Side-chain preferences of a minibinder against a DUF2218 protein

An arginine on one of the target's helices is the most distinctive residue of this site, since both helices of the starting binder meet it, one through a salt bridge and the other at its backbone. The target is a DUF2218 domain-containing protein from Roseobacteraceae, and the design is an 80-residue minibinder. All structures and binding effects described here are computed, not measured, and may be mistaken.

Target sequence: MQLHSTFSTQRGGRYLSALCHHFGRKVEAWCDADTGWVTFPFGRCDLKQDVSGLRLVISATSQADLDRVVQVVTSHLERFAFLEHPELEWNHPAETSPSAMSEPTPHH

Starting binder: SNFFKEEEEEEEELELFEDEEDRKWPRVGGKTEEMLKQLMSQGGSKAIKEKVKRVEEAYIDNMDKSPEIALKAVEKVYNQ

That arginine is the target's Arg79. Each step makes one or two substitutions in the baseline, meaning the best design so far, which initially is the starting binder.

According to the prediction, E33W with Y59K makes the binder worse at holding the target. Tyr59, on the binder's second helix, hydrogen-bonds to the backbone of target Arg79 and rests against Leu83, whereas Glu33, on the first, only grazes the target. Losing the tyrosine is the likelier cause, but the variant cannot be placed reliably enough to tell.

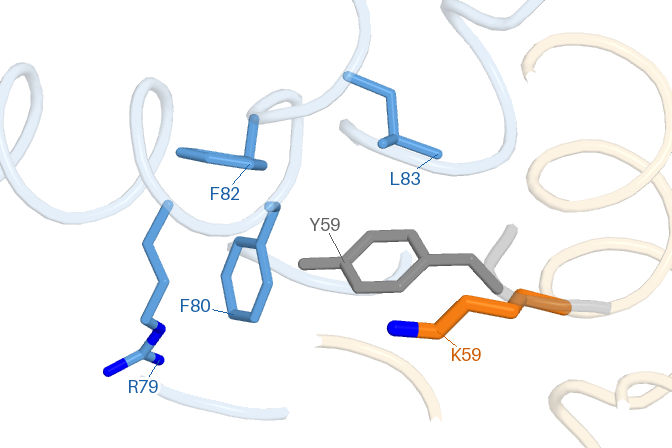
Y59K overlaid on the earlier pose, with the old side chain gray, the new one orange, and target Arg79, Phe80, Phe82 and Leu83 blue. Throughout, dashed lines are the polar contacts of just the one model drawn; a bond that most other predictions lack is treated as absent in the text.

The I60L variant is predicted to perform far better than the baseline. On the second helix, leucine keeps isoleucine's contacts with target Arg11 and Arg14 and also reaches Leu83. Moving the side-chain branch outward probably improves the fit, and leucine also suits a helix better. Elsewhere, binder Asp22 gains a hydrogen bond to target His76. I60L enters the baseline.

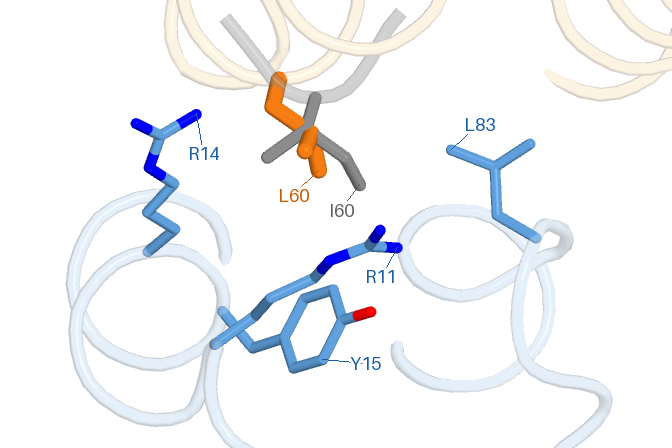
I60L beside target Arg11, Arg14, Tyr15 and Leu83.

With D22E, the binder is expected to bind much less tightly. Asp22, on the first helix, hydrogen-bonds to target His22 and His76 and forms a salt bridge with Lys26. Glutamate retains His22 and pairs with Arg79, but gives up His76 and Lys26. Because the charge is unchanged, the extra methylene appears to be what this polar cluster accommodates poorly.

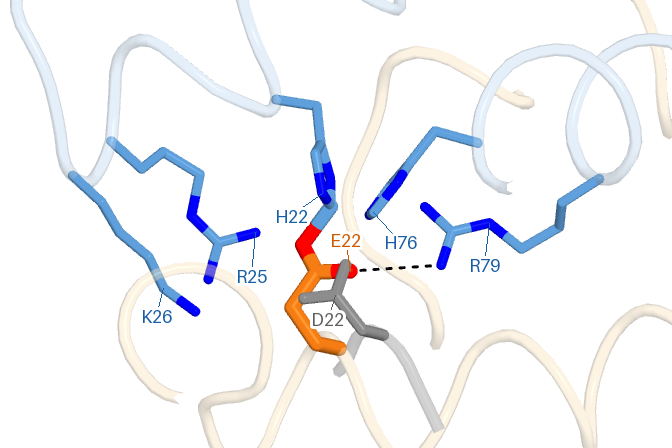
D22E among target His22, Lys26, His76 and Arg79.

W25M with E57Q gives much weaker predicted binding than the baseline. Binder Trp25 lies against target Phe80, and binder Glu57 forms a salt bridge with target Arg14. The substitutions remove an aromatic ring from the first helix and a charge from the second. No dependable pose emerges, and either loss could be responsible.

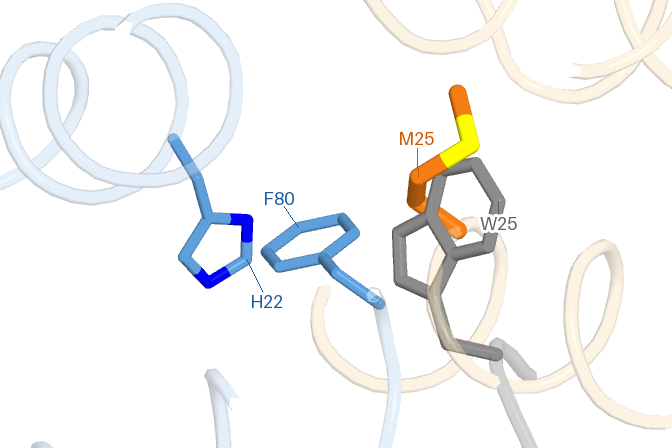
W25M overlaid on the earlier pose, near target His22 and Phe80.

Together, E13I and M63Q are predicted to leave binding about unchanged. Binder loop position 13 trades a salt bridge with target Arg68 for nonpolar contact with Phe42. Binder Met63, just past the second helix, lies among target Arg14, Tyr15, Ala18 and Phe80, while glutamine keeps Phe80 and hydrogen-bonds to Arg79. Gains and losses may cancel, and neither substitution is kept.

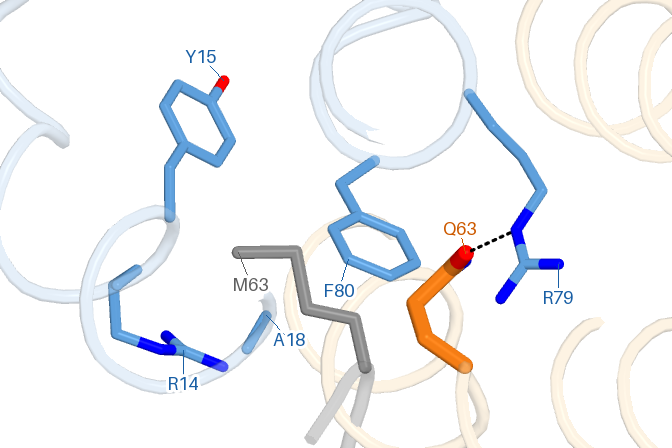
M63Q with target Arg14, Tyr15, Ala18, Arg79 and Phe80.

Introducing L14S and D64W produces looser modelled binding. Both positions lie in binder loops. Serine loses leucine's contact with target Gln71, while tryptophan gives up aspartate's hydrogen bond to target Ser17 and spreads over Ala18, His21 and His22. The added surface apparently fails to repay the losses, which include the bond from binder Asp22 to target His76.

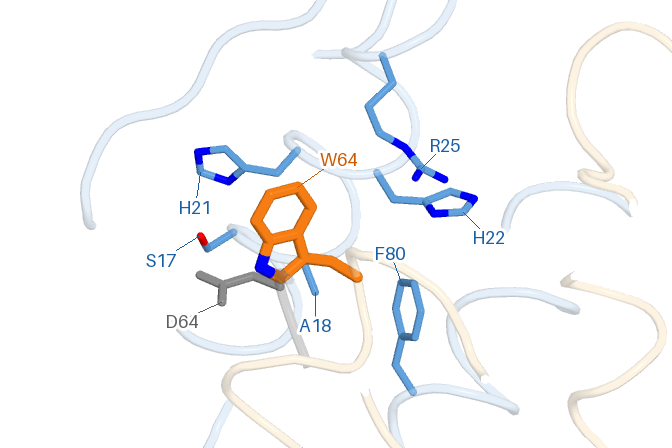
D64W near target Ser17, Ala18, His21 and His22.

By the prediction, F17W with E18D weakens the binder's hold. In the loop before the first helix, Phe17 sits against target Val27, Phe40 and Phe42, with a backbone hydrogen bond to Lys26. Tryptophan keeps the phenylalanines but exchanges Val27 and Lys26 for Val72. The shorter acid at binder position 18 loses its salt bridge to target Arg79, so either bulk or reach may be at fault.

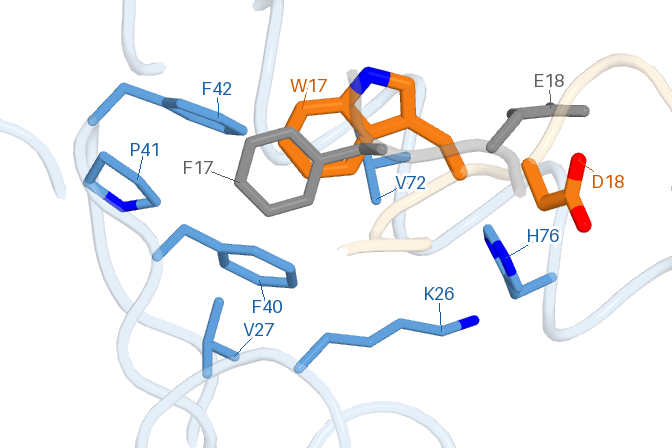
F17W and E18D with target Lys26, Val27, Phe40, Phe42 and Val72.

The variant carrying F17V and E57I is computed to perform far worse than the baseline. Valine touches target Val72 but no longer covers the aromatic patch of Phe40 and Phe42, and isoleucine cannot replace the salt bridge to target Arg14. Hydrophobic and electrostatic contacts disappear together, so their costs cannot be separated.

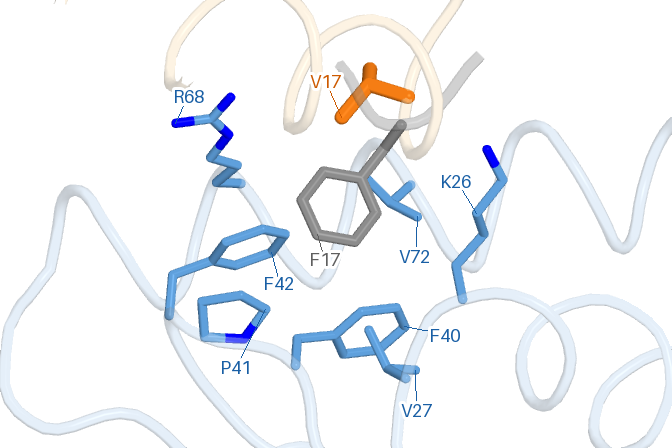
F17V near target Val27, Phe40, Phe42 and Val72.

With Y59F, binding is expected to be less tight. The ring still lies against target Phe80 and Phe82, but the hydrogen bonds to the backbone of Arg79 and Phe80 vanish. Since only the hydroxyl is removed, this step suggests that it contributes something beyond the ring's packing.

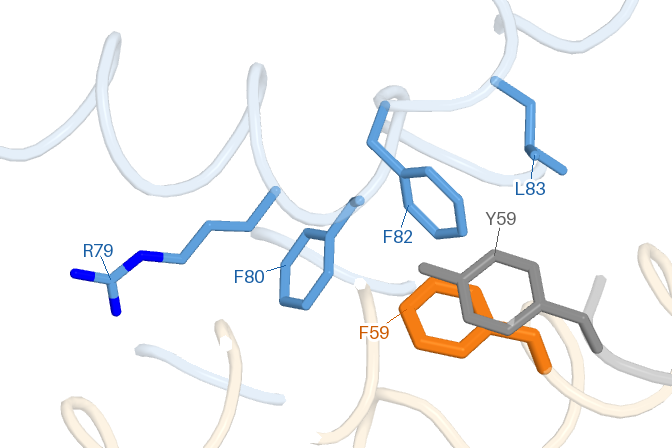
Y59F beside target Arg79, Phe80, Phe82 and Leu83.

Set against the baseline, S1P with E57Q is predicted to be much weaker. The variant has no trustworthy pose. The binder's terminal Ser1 makes no lasting contact with the target, so suspicion falls on neutralizing Glu57 opposite target Arg14, although an effect of the proline cannot be excluded.

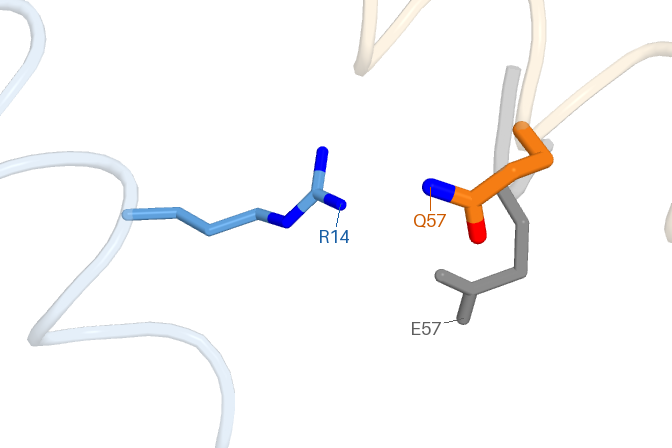
E57Q with target Arg14.

F17Y and M63W together are predicted to leave a much poorer binder. The first adds a hydroxyl where the binder meets the target's hydrophobic Val27, Phe40 and Phe42. The second puts a rigid double ring where methionine fits against target Tyr15 and Phe80. Either could disturb the interface, but the complex is too uncertain to show how.

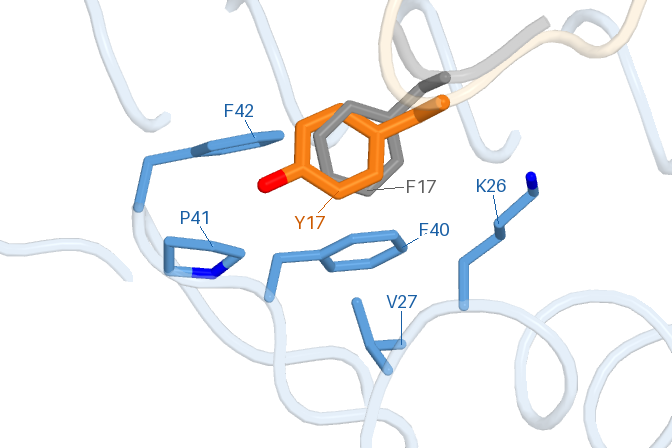
F17Y near target Lys26, Val27, Phe40 and Phe42.

E33V produces roughly equivalent binding in the model. Valine on the first helix leans on target Phe82 just as glutamate does, suggesting that this contact does not need a charge. Binder Met63 loses touch with target Ala18 at little apparent cost, and the baseline retains Glu33.

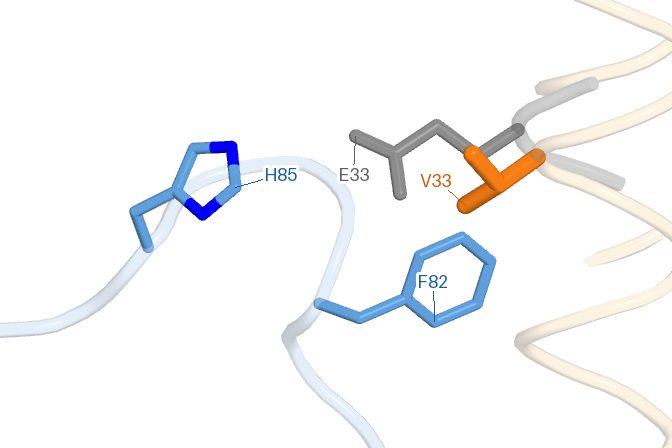
E33V beside target Phe82 and His85.

According to the prediction, M63Y makes the binder far worse at holding the target. No reliable pose is available to show new contacts. A plausible reading is that flexible methionine adapts to the space among target Arg14, Tyr15, Ala18 and Phe80 as a broad ring cannot, which may also apply to the earlier tryptophan.

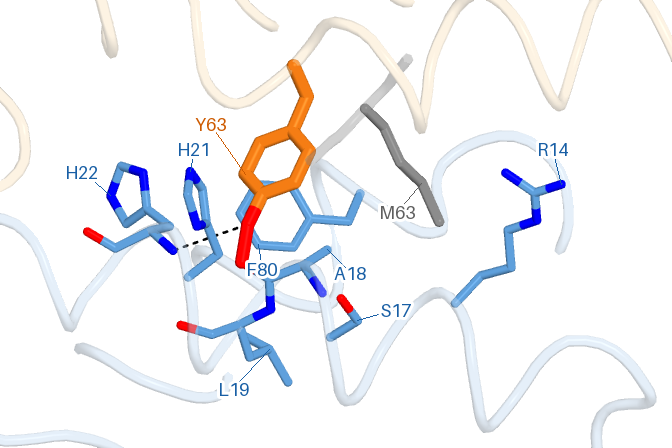
M63Y with target Arg14, Ala18, His22 and Phe80.

The variant with E21G and P26I is predicted to perform far better than the baseline. Both lie in the first helix. Glycine gives up a salt bridge to target Arg25, and isoleucine rests on target Arg79 as proline does, so the contacts do not explain the gain. Replacing proline may steady the helix, but neither substitution is tested alone. Both join I60L in the baseline.

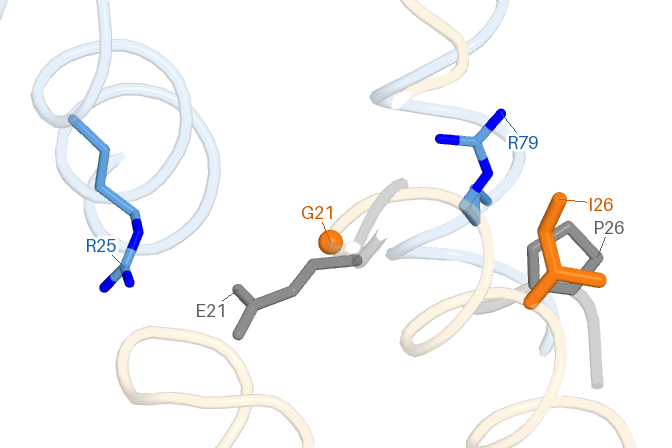
P26I and E21G with target Arg25 and Arg79.

With E9Q and D22E, the binder is expected to bind far less tightly than this new baseline. Binder loop position 9 has no stable target contact in either form. Asp22 now engages target His22, Lys26, His76 and Arg79, whereas glutamate holds only His76 and Arg79, and binder Glu18 loses its salt bridge too. The earlier result for D22E alone points to the longer acid.

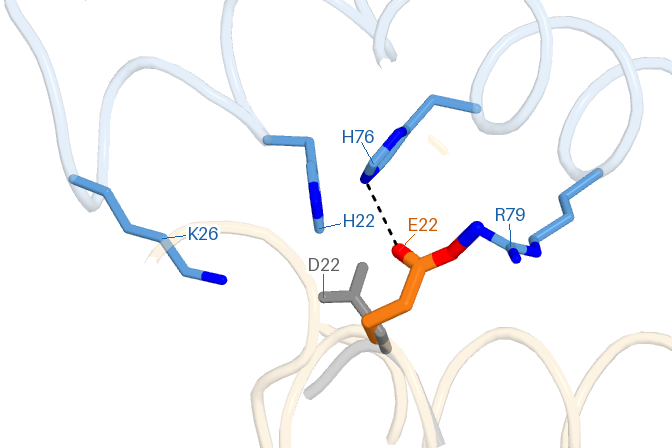
D22E beside target His22, Lys26, His76 and Arg79.

Relative to the baseline, D64G gives weaker computed binding. Aspartate in this binder loop hydrogen-bonds to target Ser17 and sits against Ala18, while glycine merely brushes the surface. The lost bond, also absent with tryptophan here, is a likely cause, perhaps compounded by a more mobile loop.

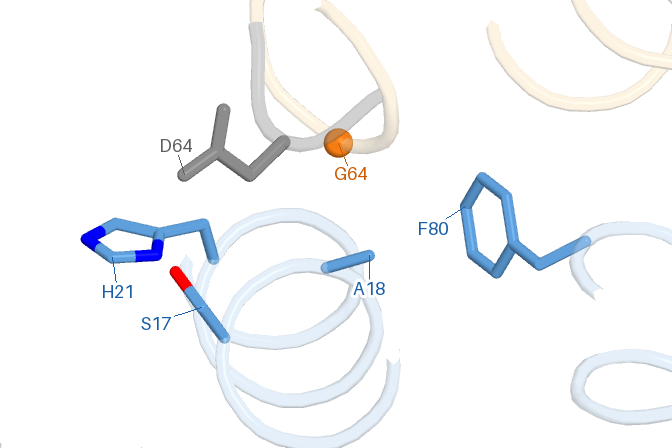
D64G near target Ser17, Ala18, His21 and Phe80.

D22E combined with G30E is predicted to yield a much poorer binder. The pose shifts, Glu22 finds no steady partner, and Glu30, further along the first helix, only skims target Phe82. Binder Glu18 and Ile26 both lose target Arg79. This agrees with a preference for aspartate at position 22, though G30E may share responsibility.

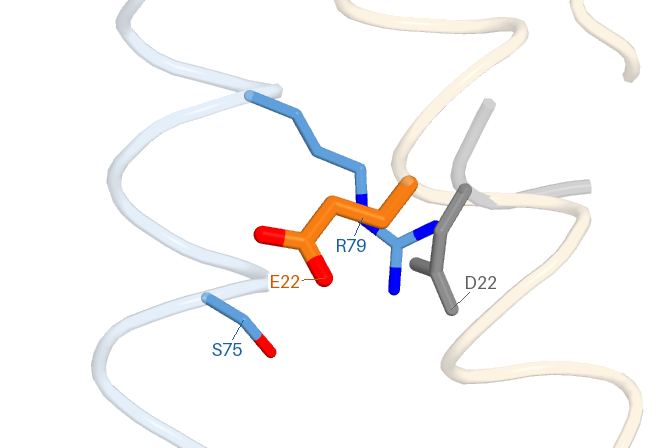
D22E with the old binder overlaid on the new pose, near target Ser75 and Arg79.

M63I produces much looser predicted binding than the baseline. Isoleucine still meets target Arg14, Tyr15 and Phe80 but misses Ala18. Nearby, binder Leu60 loses target Arg14 and binder Asp64 loses its bond to target Ser17, and new contacts with target Arg11 and Leu83 do not compensate. Branching close to the backbone probably unsettles this stretch, so hydrophobicity alone seems insufficient.

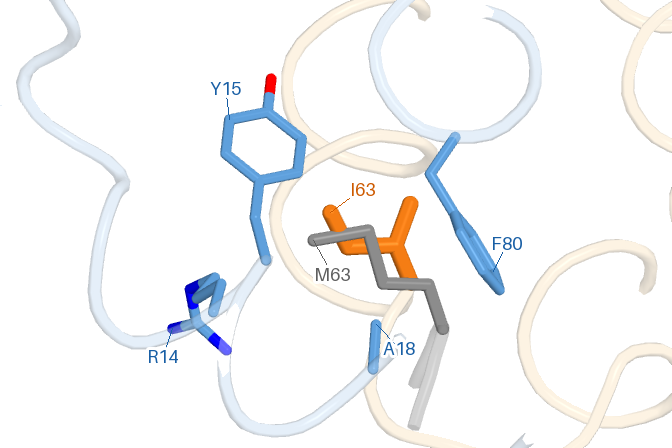
M63I among target Arg14, Tyr15, Ala18 and Phe80.

The best design overall carries E21G, P26I and I60L. It is predicted to bind far better than the starting binder, with a confidently modelled interface.

Final binder: SNFFKEEEEEEEELELFEDEGDRKWIRVGGKTEEMLKQLMSQGGSKAIKEKVKRVEEAYLDNMDKSPEIALKAVEKVYNQ

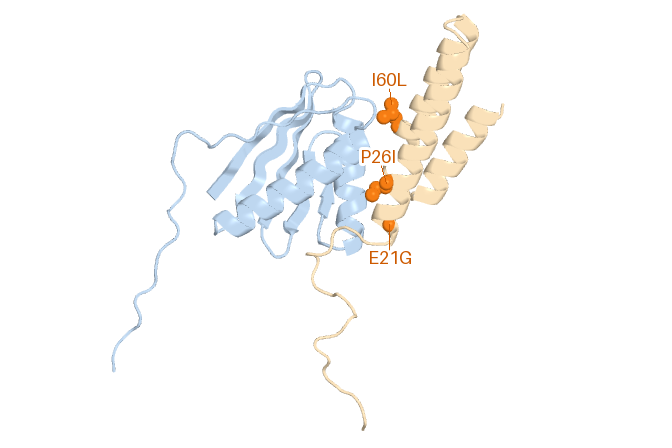
The final complex, with the target pale blue, the binder pale orange, and side chains that differ from the start as orange spheres.

The predictions favor a binder that meets this target's basic residues with precisely placed acids. Position 22 calls for aspartate among target His22, Lys26, His76 and Arg79. Glutamate at 57, opposite target Arg14, also appears important, although it is only ever changed alongside another residue. Tyrosine at 59 and aspartate at 64 supply hydrogen bonds worth preserving, to the target's Phe80 backbone and to Ser17 respectively.

For packing, the predictions favor leucine over isoleucine at binder position 60 and a flexible, unbranched chain at 63, where methionine serves and glutamine may be tolerated. Paired substitutions give more tentative support to Phe17 on the hydrophobic patch around target Phe42, to Trp25 against target Phe80, and to Gly21 with Ile26 in the first helix. Position 33 accepts either glutamate or valine. The changes to avoid, on this computed evidence, are lengthening the acid at 22, neutralizing 57, removing the hydrogen-bonding groups at 59 or 64, and placing a ring or an early branch at 63.